User: The target is a bacterial DUF3006 domain-containing protein: MAESIEEGSLVFVADGEDGVGAVRRLLPEENAVIVYIENSGDFLIPASGVRAVHAGKVMLDLDHLSRPVLEAIGRARKSEYPH
The starting minibinder is: SLEAEVRAALERIDARIAELAAAGFDPEEVTTMRDQLALFEERVDRRAAKGKPPSRGLRERVRDFERRINQ

Here is the predicted structure of the unmutated complex.
């Protein structure tokens, strides 16, 4: 089925919020992707940490991400906190 | 308008990144710059879809990014 993740795909944690990063590299043999997270650099995201791929967007599953990745995501989300 | 100002800055950033890539600048750094540009564009687009201008913070971050890549 053609749910393809591509380099440059924007990465989100919630529908309707700003993206937190972009796919940097695909690691299919390791069942993972490298994701640039804004202001924090590149992180390995296992396939279990991807909740959905839809319309060229990658949605992360926060329940399956390591603490360092969650902290990086939190920093990226602060810049667009609702007022 | 504030949206037009920010989009013009994003266009200048895009052109500058292309210059750096053509000059042989580190491809990994070029990719990071392009990823960051795409994030800024998506943020402008998302607020524009709601009839809102870019945030003041977004404008400042775009300006800072432009200065950094022009050094």
């Amino acid at each position: 089925m053609a749910e393809s993740i591509e380099e440059g795909s924007l990465v989100f944690v919630a529908d309707g919020e700003d993206g937190v990063g972009a796919v940097r590299r695909l690691l299919p043999e390791e069942n993972a992707v490298i994701v640039y997270i804004e202001n924090s650099g590149d992180f390995l995201i296992p396939a279990s940490g991807v909740r959905a791929v839809h319309a060229g967007k990658v949605m992360l599953d926060l329940d399956h991400l390591s603490r360092p990745v969650l902290e990086a995501i939190g920093r990226a989300r602060k810049s667009e906190y609702p007022h | 308008s504030l949206e037009a100002e920010v989009r013009a800055a994003l266009e200048r950033i895009d052109a500058r990144i292309a210059e750096l890539a053509a000059a042989g600048f580190d491809p990994e750094e070029v990719t990071t710059m392009r990823d960051q540009l795409a994030l800024f564009e998506e943020r402008v687009d998302r607020r524009a879809a709601k009839g809102k201008p870019p945030s003041r913070g977004l404008r400042e971050r775009v300006r800072d990014f432009e200065r950094r890549i022009n050094q």
How does it sit on the target?

Reply: All structures and outcomes here are computed, not measured. The binder's second helix lies across the target's strands and neighboring loops. Its L39 rests on target L10, G19, V20 and G21, while its T32, D35 and Q36 surround target Y36. Salt bridges flank this center: binder E28 pairs with target R25, binder R46 with target D18, and binder R43 and third-helix R61 with target E38.

User: If we introduce T31D and L39I, should we expect the binder to improve?

Reply: No, expect a decline. Binder T31 packs against target R24, which D31 only grazes. I39 keeps target G21 and reaches Y36 but loses L10, G19 and V20. Leucine's shape may fit this patch better, though either mutation could be responsible.

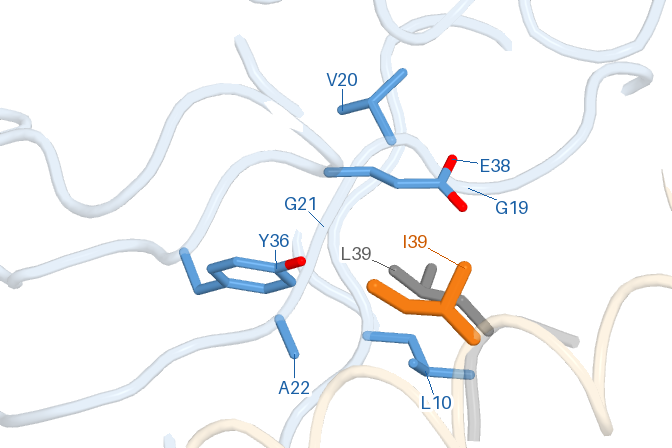
L39I near target L10, G21 and Y36, with the old side chain gray, the new one orange and target residues blue. Each close-up shows one of several predicted models, with close polar atoms joined by dashes; the text counts only contacts that most of the models share.

User: Is the Q36R, R43F candidate predicted to be a stronger binder?

Reply: No, it is predicted to be far weaker, and it cannot be placed reliably. In the starting design, Q36 hydrogen-bonds to target Y36 and E38, while R43 pairs with target E38 and bonds to the G19 backbone. Phenylalanine can make neither of arginine's polar links, which may be part of the cost.

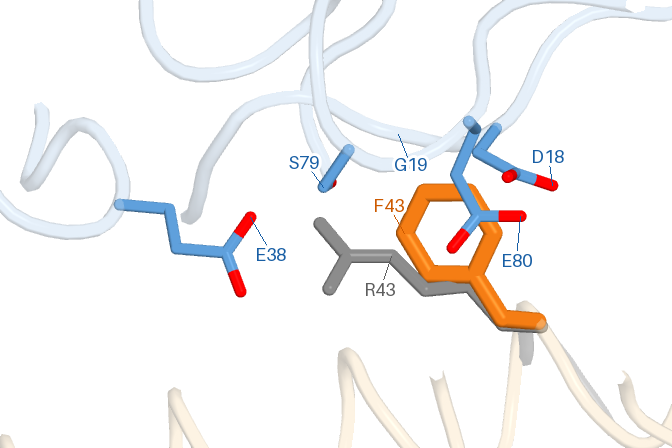
R43F overlaid on the earlier pose, near target D18, G19 and E38.

User: Do R43Y and R46L make the modelled binder stickier?

Reply: No, far less sticky in the prediction, with no dependable pose. Binder R46 ordinarily pairs with target D18 and bonds to the G16 backbone. Replacing it along with R43 removes two positive charges facing acidic loops, a plausible reason for the drop.

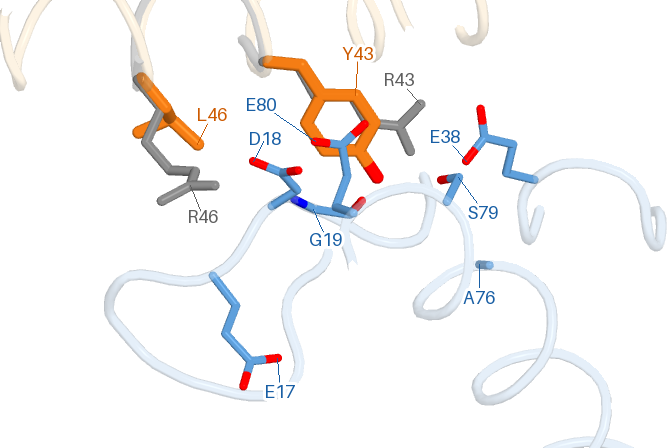
R43Y and R46L overlaid on the earlier pose, near target E17, D18 and E38.

User: Should we expect an improvement from E29L with R61K?

Reply: No, expect no meaningful change, so neither is kept. Binder E29 only brushes target R24, and L29 has no lasting contact. K61 gives up the salt bridge to target E38 but adds packing and a backbone hydrogen bond at S79, perhaps an even trade.

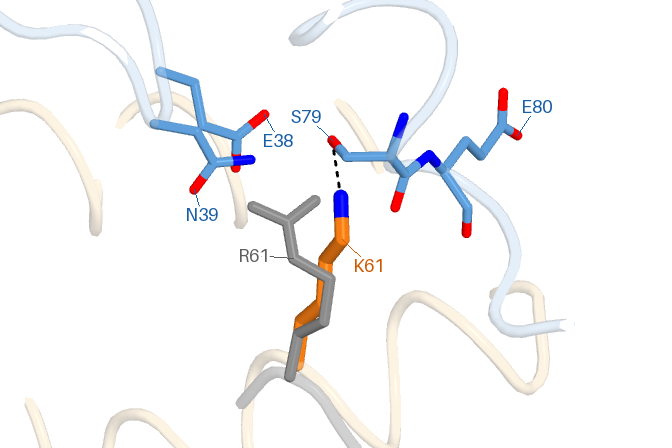
R61K near target E38, S79 and E80.

User: Is the R43H, K50T candidate expected to bind more strongly?

Reply: No, it is expected to bind far more weakly, and its placement is uncertain. Binder K50 hardly reaches target G16, so suspicion falls on losing R43, although that mutation is not isolated. Histidine is shorter and mostly uncharged, a poor substitute in a salt bridge to target E38.

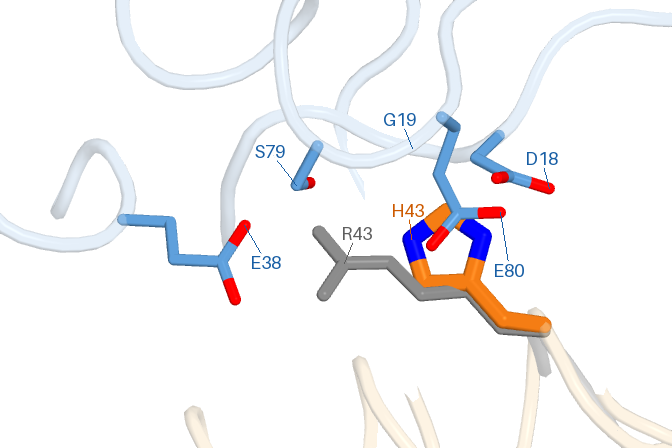
R43H overlaid on the earlier pose, near target D18, G19 and E38.

User: Are E42D and R61K predicted to make the binder stickier?

Reply: Yes, it is predicted to be stickier, and this becomes the best design so far. Binder E42 lies against target L10 and F12, close to the like charge of D18. The shorter D42 keeps the L10 contact without that close approach. K61 again engages target S79, while binder R46 comes near the positive target K57. Since R61K makes little difference alongside E29L, reduced repulsion at position 42 is a reasonable but unproven explanation.

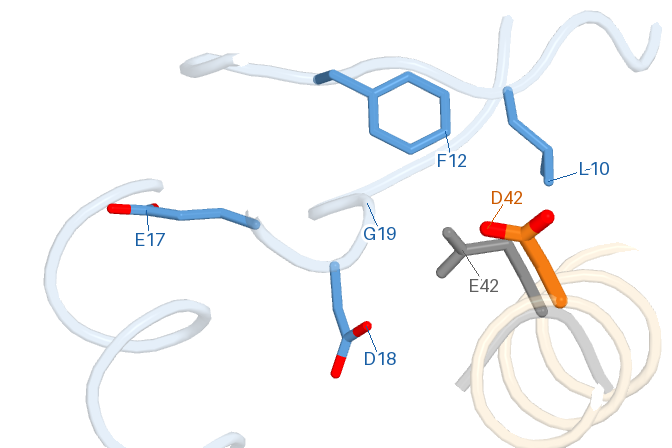
E42D near target L10, F12 and D18.

User: If we add G57R to that design, should it improve?

Reply: Yes, improvement is expected, and G57R is carried forward. In the binder's third helix, G57 skims target P82, whereas R57 lightly touches S79 and E80. Nearby, binder K61 gains salt bridges to target E38 and E80. Arginine may help by steadying the helix or by adding positive charge near these acids.

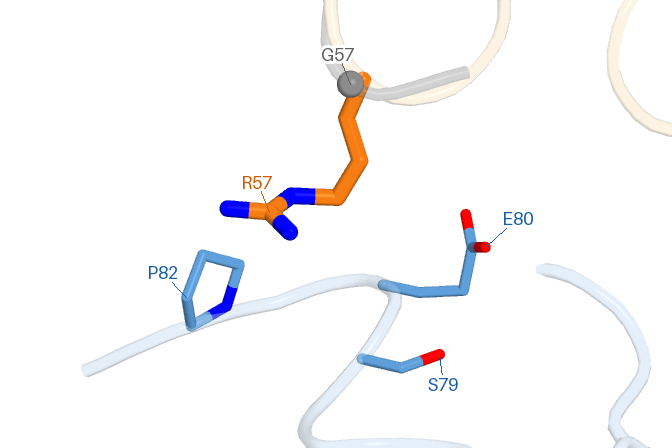
G57R near target S79, E80 and P82.

User: Is the T32F, L39N candidate a stronger binder in the predictions?

Reply: No, it is predicted to be weaker than the best design so far. F32 lies against target R24 and Y36 but lacks threonine's hydrogen bond to R24, and polar N39 loses most of leucine's packing. The binder shifts, with its E29 replacing E28 as the partner of target R24. Both mutations may contribute.

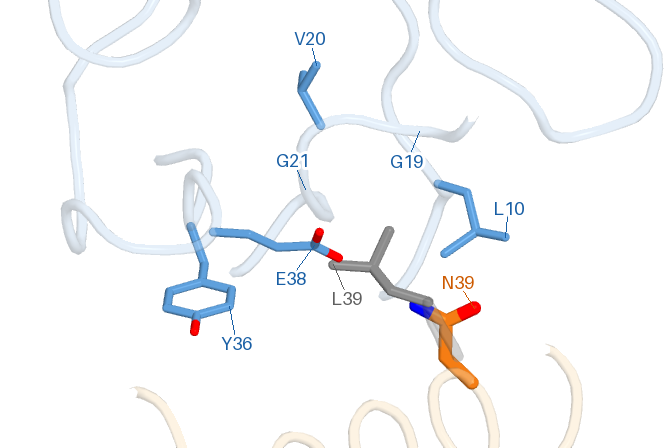
L39N near target L10, G19, V20 and G21.

User: Do E29L and Q36R make the modelled binder stickier?

Reply: No, it is modelled as far less sticky. Binder position 29 has no stable contact either way. R36 still touches target Y36 but loses glutamine's hydrogen bonds to Y36 and E38. The salt bridges from binder E28 to target R24 and binder K61 to target E38 also disappear, suggesting that the longer side chain disturbs the wider fit.

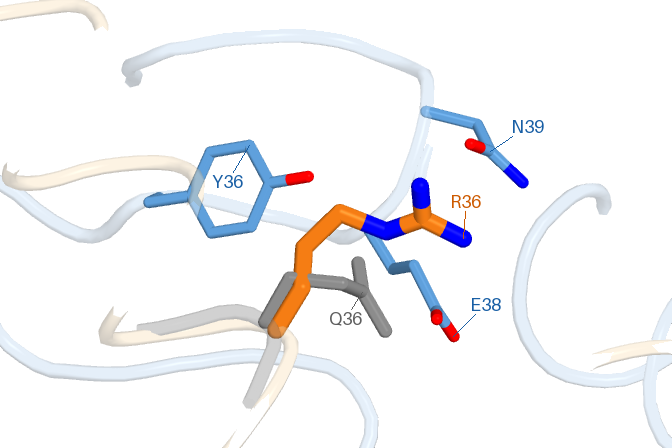
Q36R near target Y36, E38 and N39.

User: Should we expect D35G with L39F to improve the binder?

Reply: No, expect a large decline, with no trustworthy pose. Binder D35 rests on target A22 and Y36 and pairs with R24. Glycine removes that side chain and may loosen the helix, while phenylalanine may be too bulky for the place L39 fills. Their effects cannot be separated.

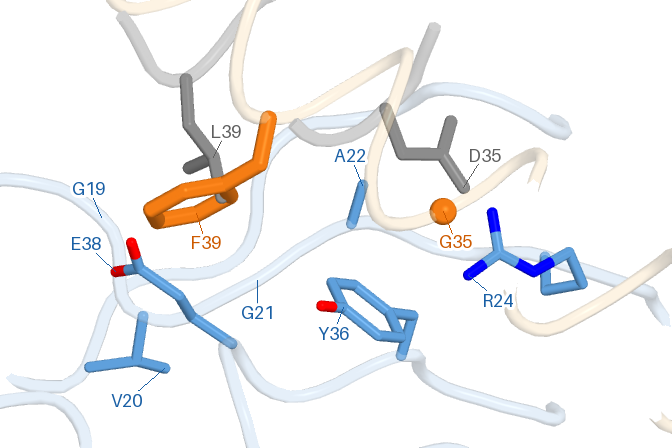
L39F and D35G near target G21, A22, R24 and Y36.

User: Is the F25A candidate predicted to bind more strongly?

Reply: No, it is predicted to bind about as well, and F25 stays. This binder loop position makes no persistent contact with either side chain, which probably explains the tolerance.

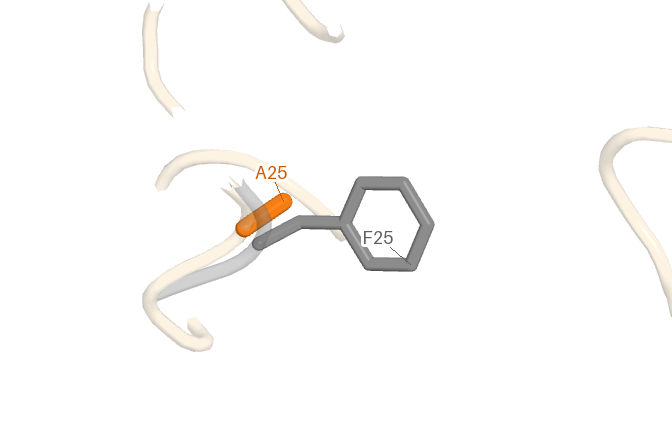
F25A, with no target residue close enough to draw.

User: Are A8R and K61R expected to make the binder stickier?

Reply: No, expect it to be less sticky. Position 8, in the binder's first helix, stays off the interface. R61 keeps the salt bridges to target E38 and E80 but loses lysine's packing and backbone hydrogen bond at S79. Binder E28 also loses its bridge to target R24. Lysine may fit better here, but an indirect effect of A8R is possible.

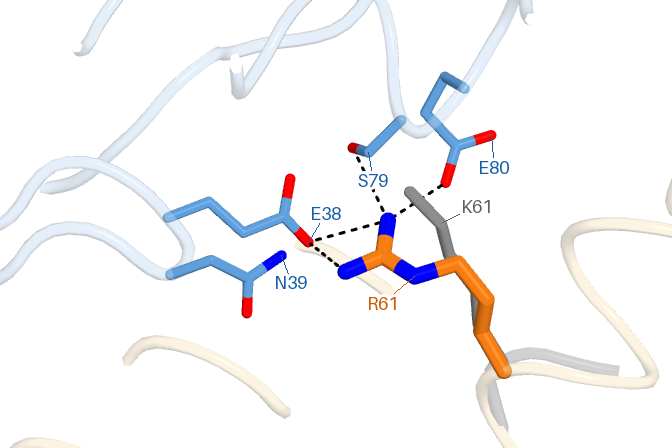
K61R near target E38, S79 and E80.

User: If we introduce D42V and K61T, should the binder improve?

Reply: No, expect a steep decline, and no clear placement emerges. Threonine is short and neutral, so it cannot replace K61's salt bridges to target E38 and E80. Valine replaces a residue touching target L10. Both new side chains branch near the backbone, which may also strain their helices.

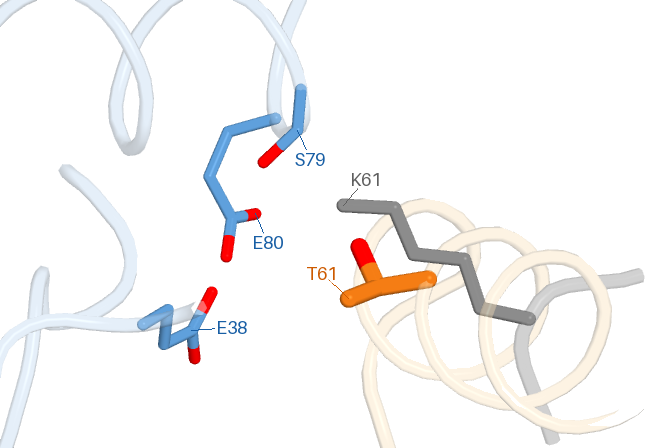
K61T near target E38, S79 and E80.

User: Is the S55T candidate a stronger binder by prediction?

Reply: No, its predicted binding is about the same, so S55 stays. This is a conservative change in a binder loop, and neither residue holds a contact with the target.

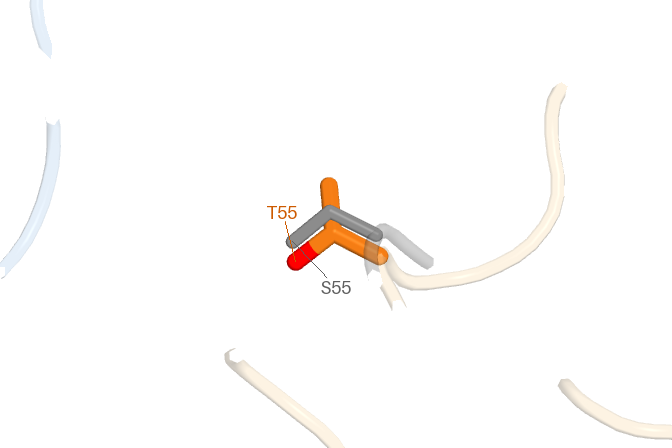
S55T, with no target residue close enough to draw.

User: Does T32I make the modelled binder stickier?

Reply: No, it is predicted to be less sticky. I32 packs against target R24 and Y36 but cannot make threonine's hydrogen bond to R24. This mutation stands alone, and F32 loses the same bond, so the hydroxyl appears more useful here than extra nonpolar bulk.

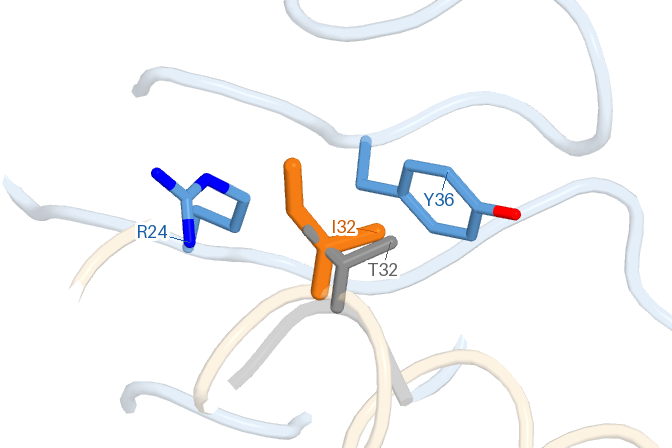
T32I near target R24 and Y36.

User: Should we expect an improvement from D35L with V44F?

Reply: Yes, a large improvement is expected, and both join the best design so far. L35 trades aspartate's salt bridge to target R24 for packing against it, while keeping A22 and Y36. Binder Q36 also gains packing against target Y36. Leucine plausibly suits this surface of methyl group, aromatic ring and arginine stem. F44 has no lasting target contact but could support the binder's fold, so neither mutation can take sole credit.

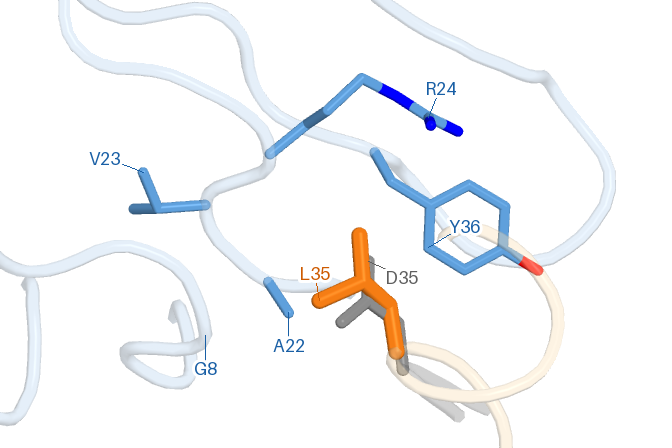
D35L near target A22, R24 and Y36.

User: Is the E28S, K61I candidate predicted to be a stronger binder?

Reply: No, it is predicted to be weaker. S28 keeps the backbone hydrogen bond to target R24 but loses the salt bridges to R24 and R25. I61 only grazes target E38, giving up that salt bridge and the bond to S79. Binder Q36 also loses its hold on target E38. A few contacts form elsewhere, but they apparently do not offset the lost charge pairs.

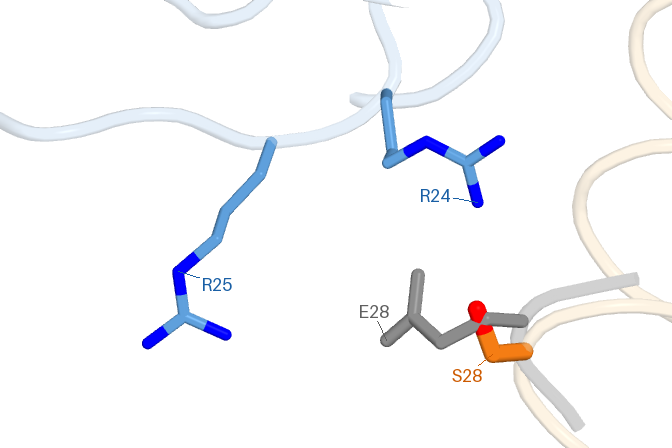
E28S near target R24 and R25.

User: Which design comes out best overall?

Reply: The one carrying D35L, E42D, V44F, G57R and R61K. It is predicted to bind far better than the start, with a confidently modelled interface.
Its sequence is: SLEAEVRAALERIDARIAELAAAGFDPEEVTTMRLQLALFEDRFDRRAAKGKPPSRRLREKVRDFERRINQ

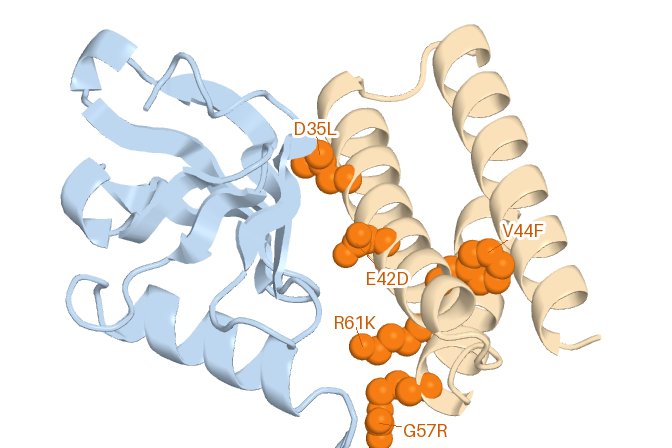
The whole final complex, with the target pale blue, the binder pale orange and side chains that differ from the start as orange spheres.

User: What does this target want from a binder?

Reply: The predictions favor a helix with a nonpolar center: L39 on target L10 and G19 to G21, and L35 on target A22, R24 and Y36. Beside these they favor hydrogen bonding, from binder T32 to target R24 and from binder Q36 to target Y36 and E38.

Around that center, they favor complementary charge. Binder E28 faces target R24 and R25, while binder R43, R46, R57 and K61 face the loops bearing target D18, E38 and E80. A short aspartate seems preferable to glutamate at binder position 42, near target D18.

They argue against removing those charges, swapping T32 for a larger nonpolar residue, putting arginine at 36, or replacing L39 with isoleucine, asparagine or phenylalanine. Most of these lessons rest on paired mutations, so the most direct support is for threonine at 32 and arginine at 57.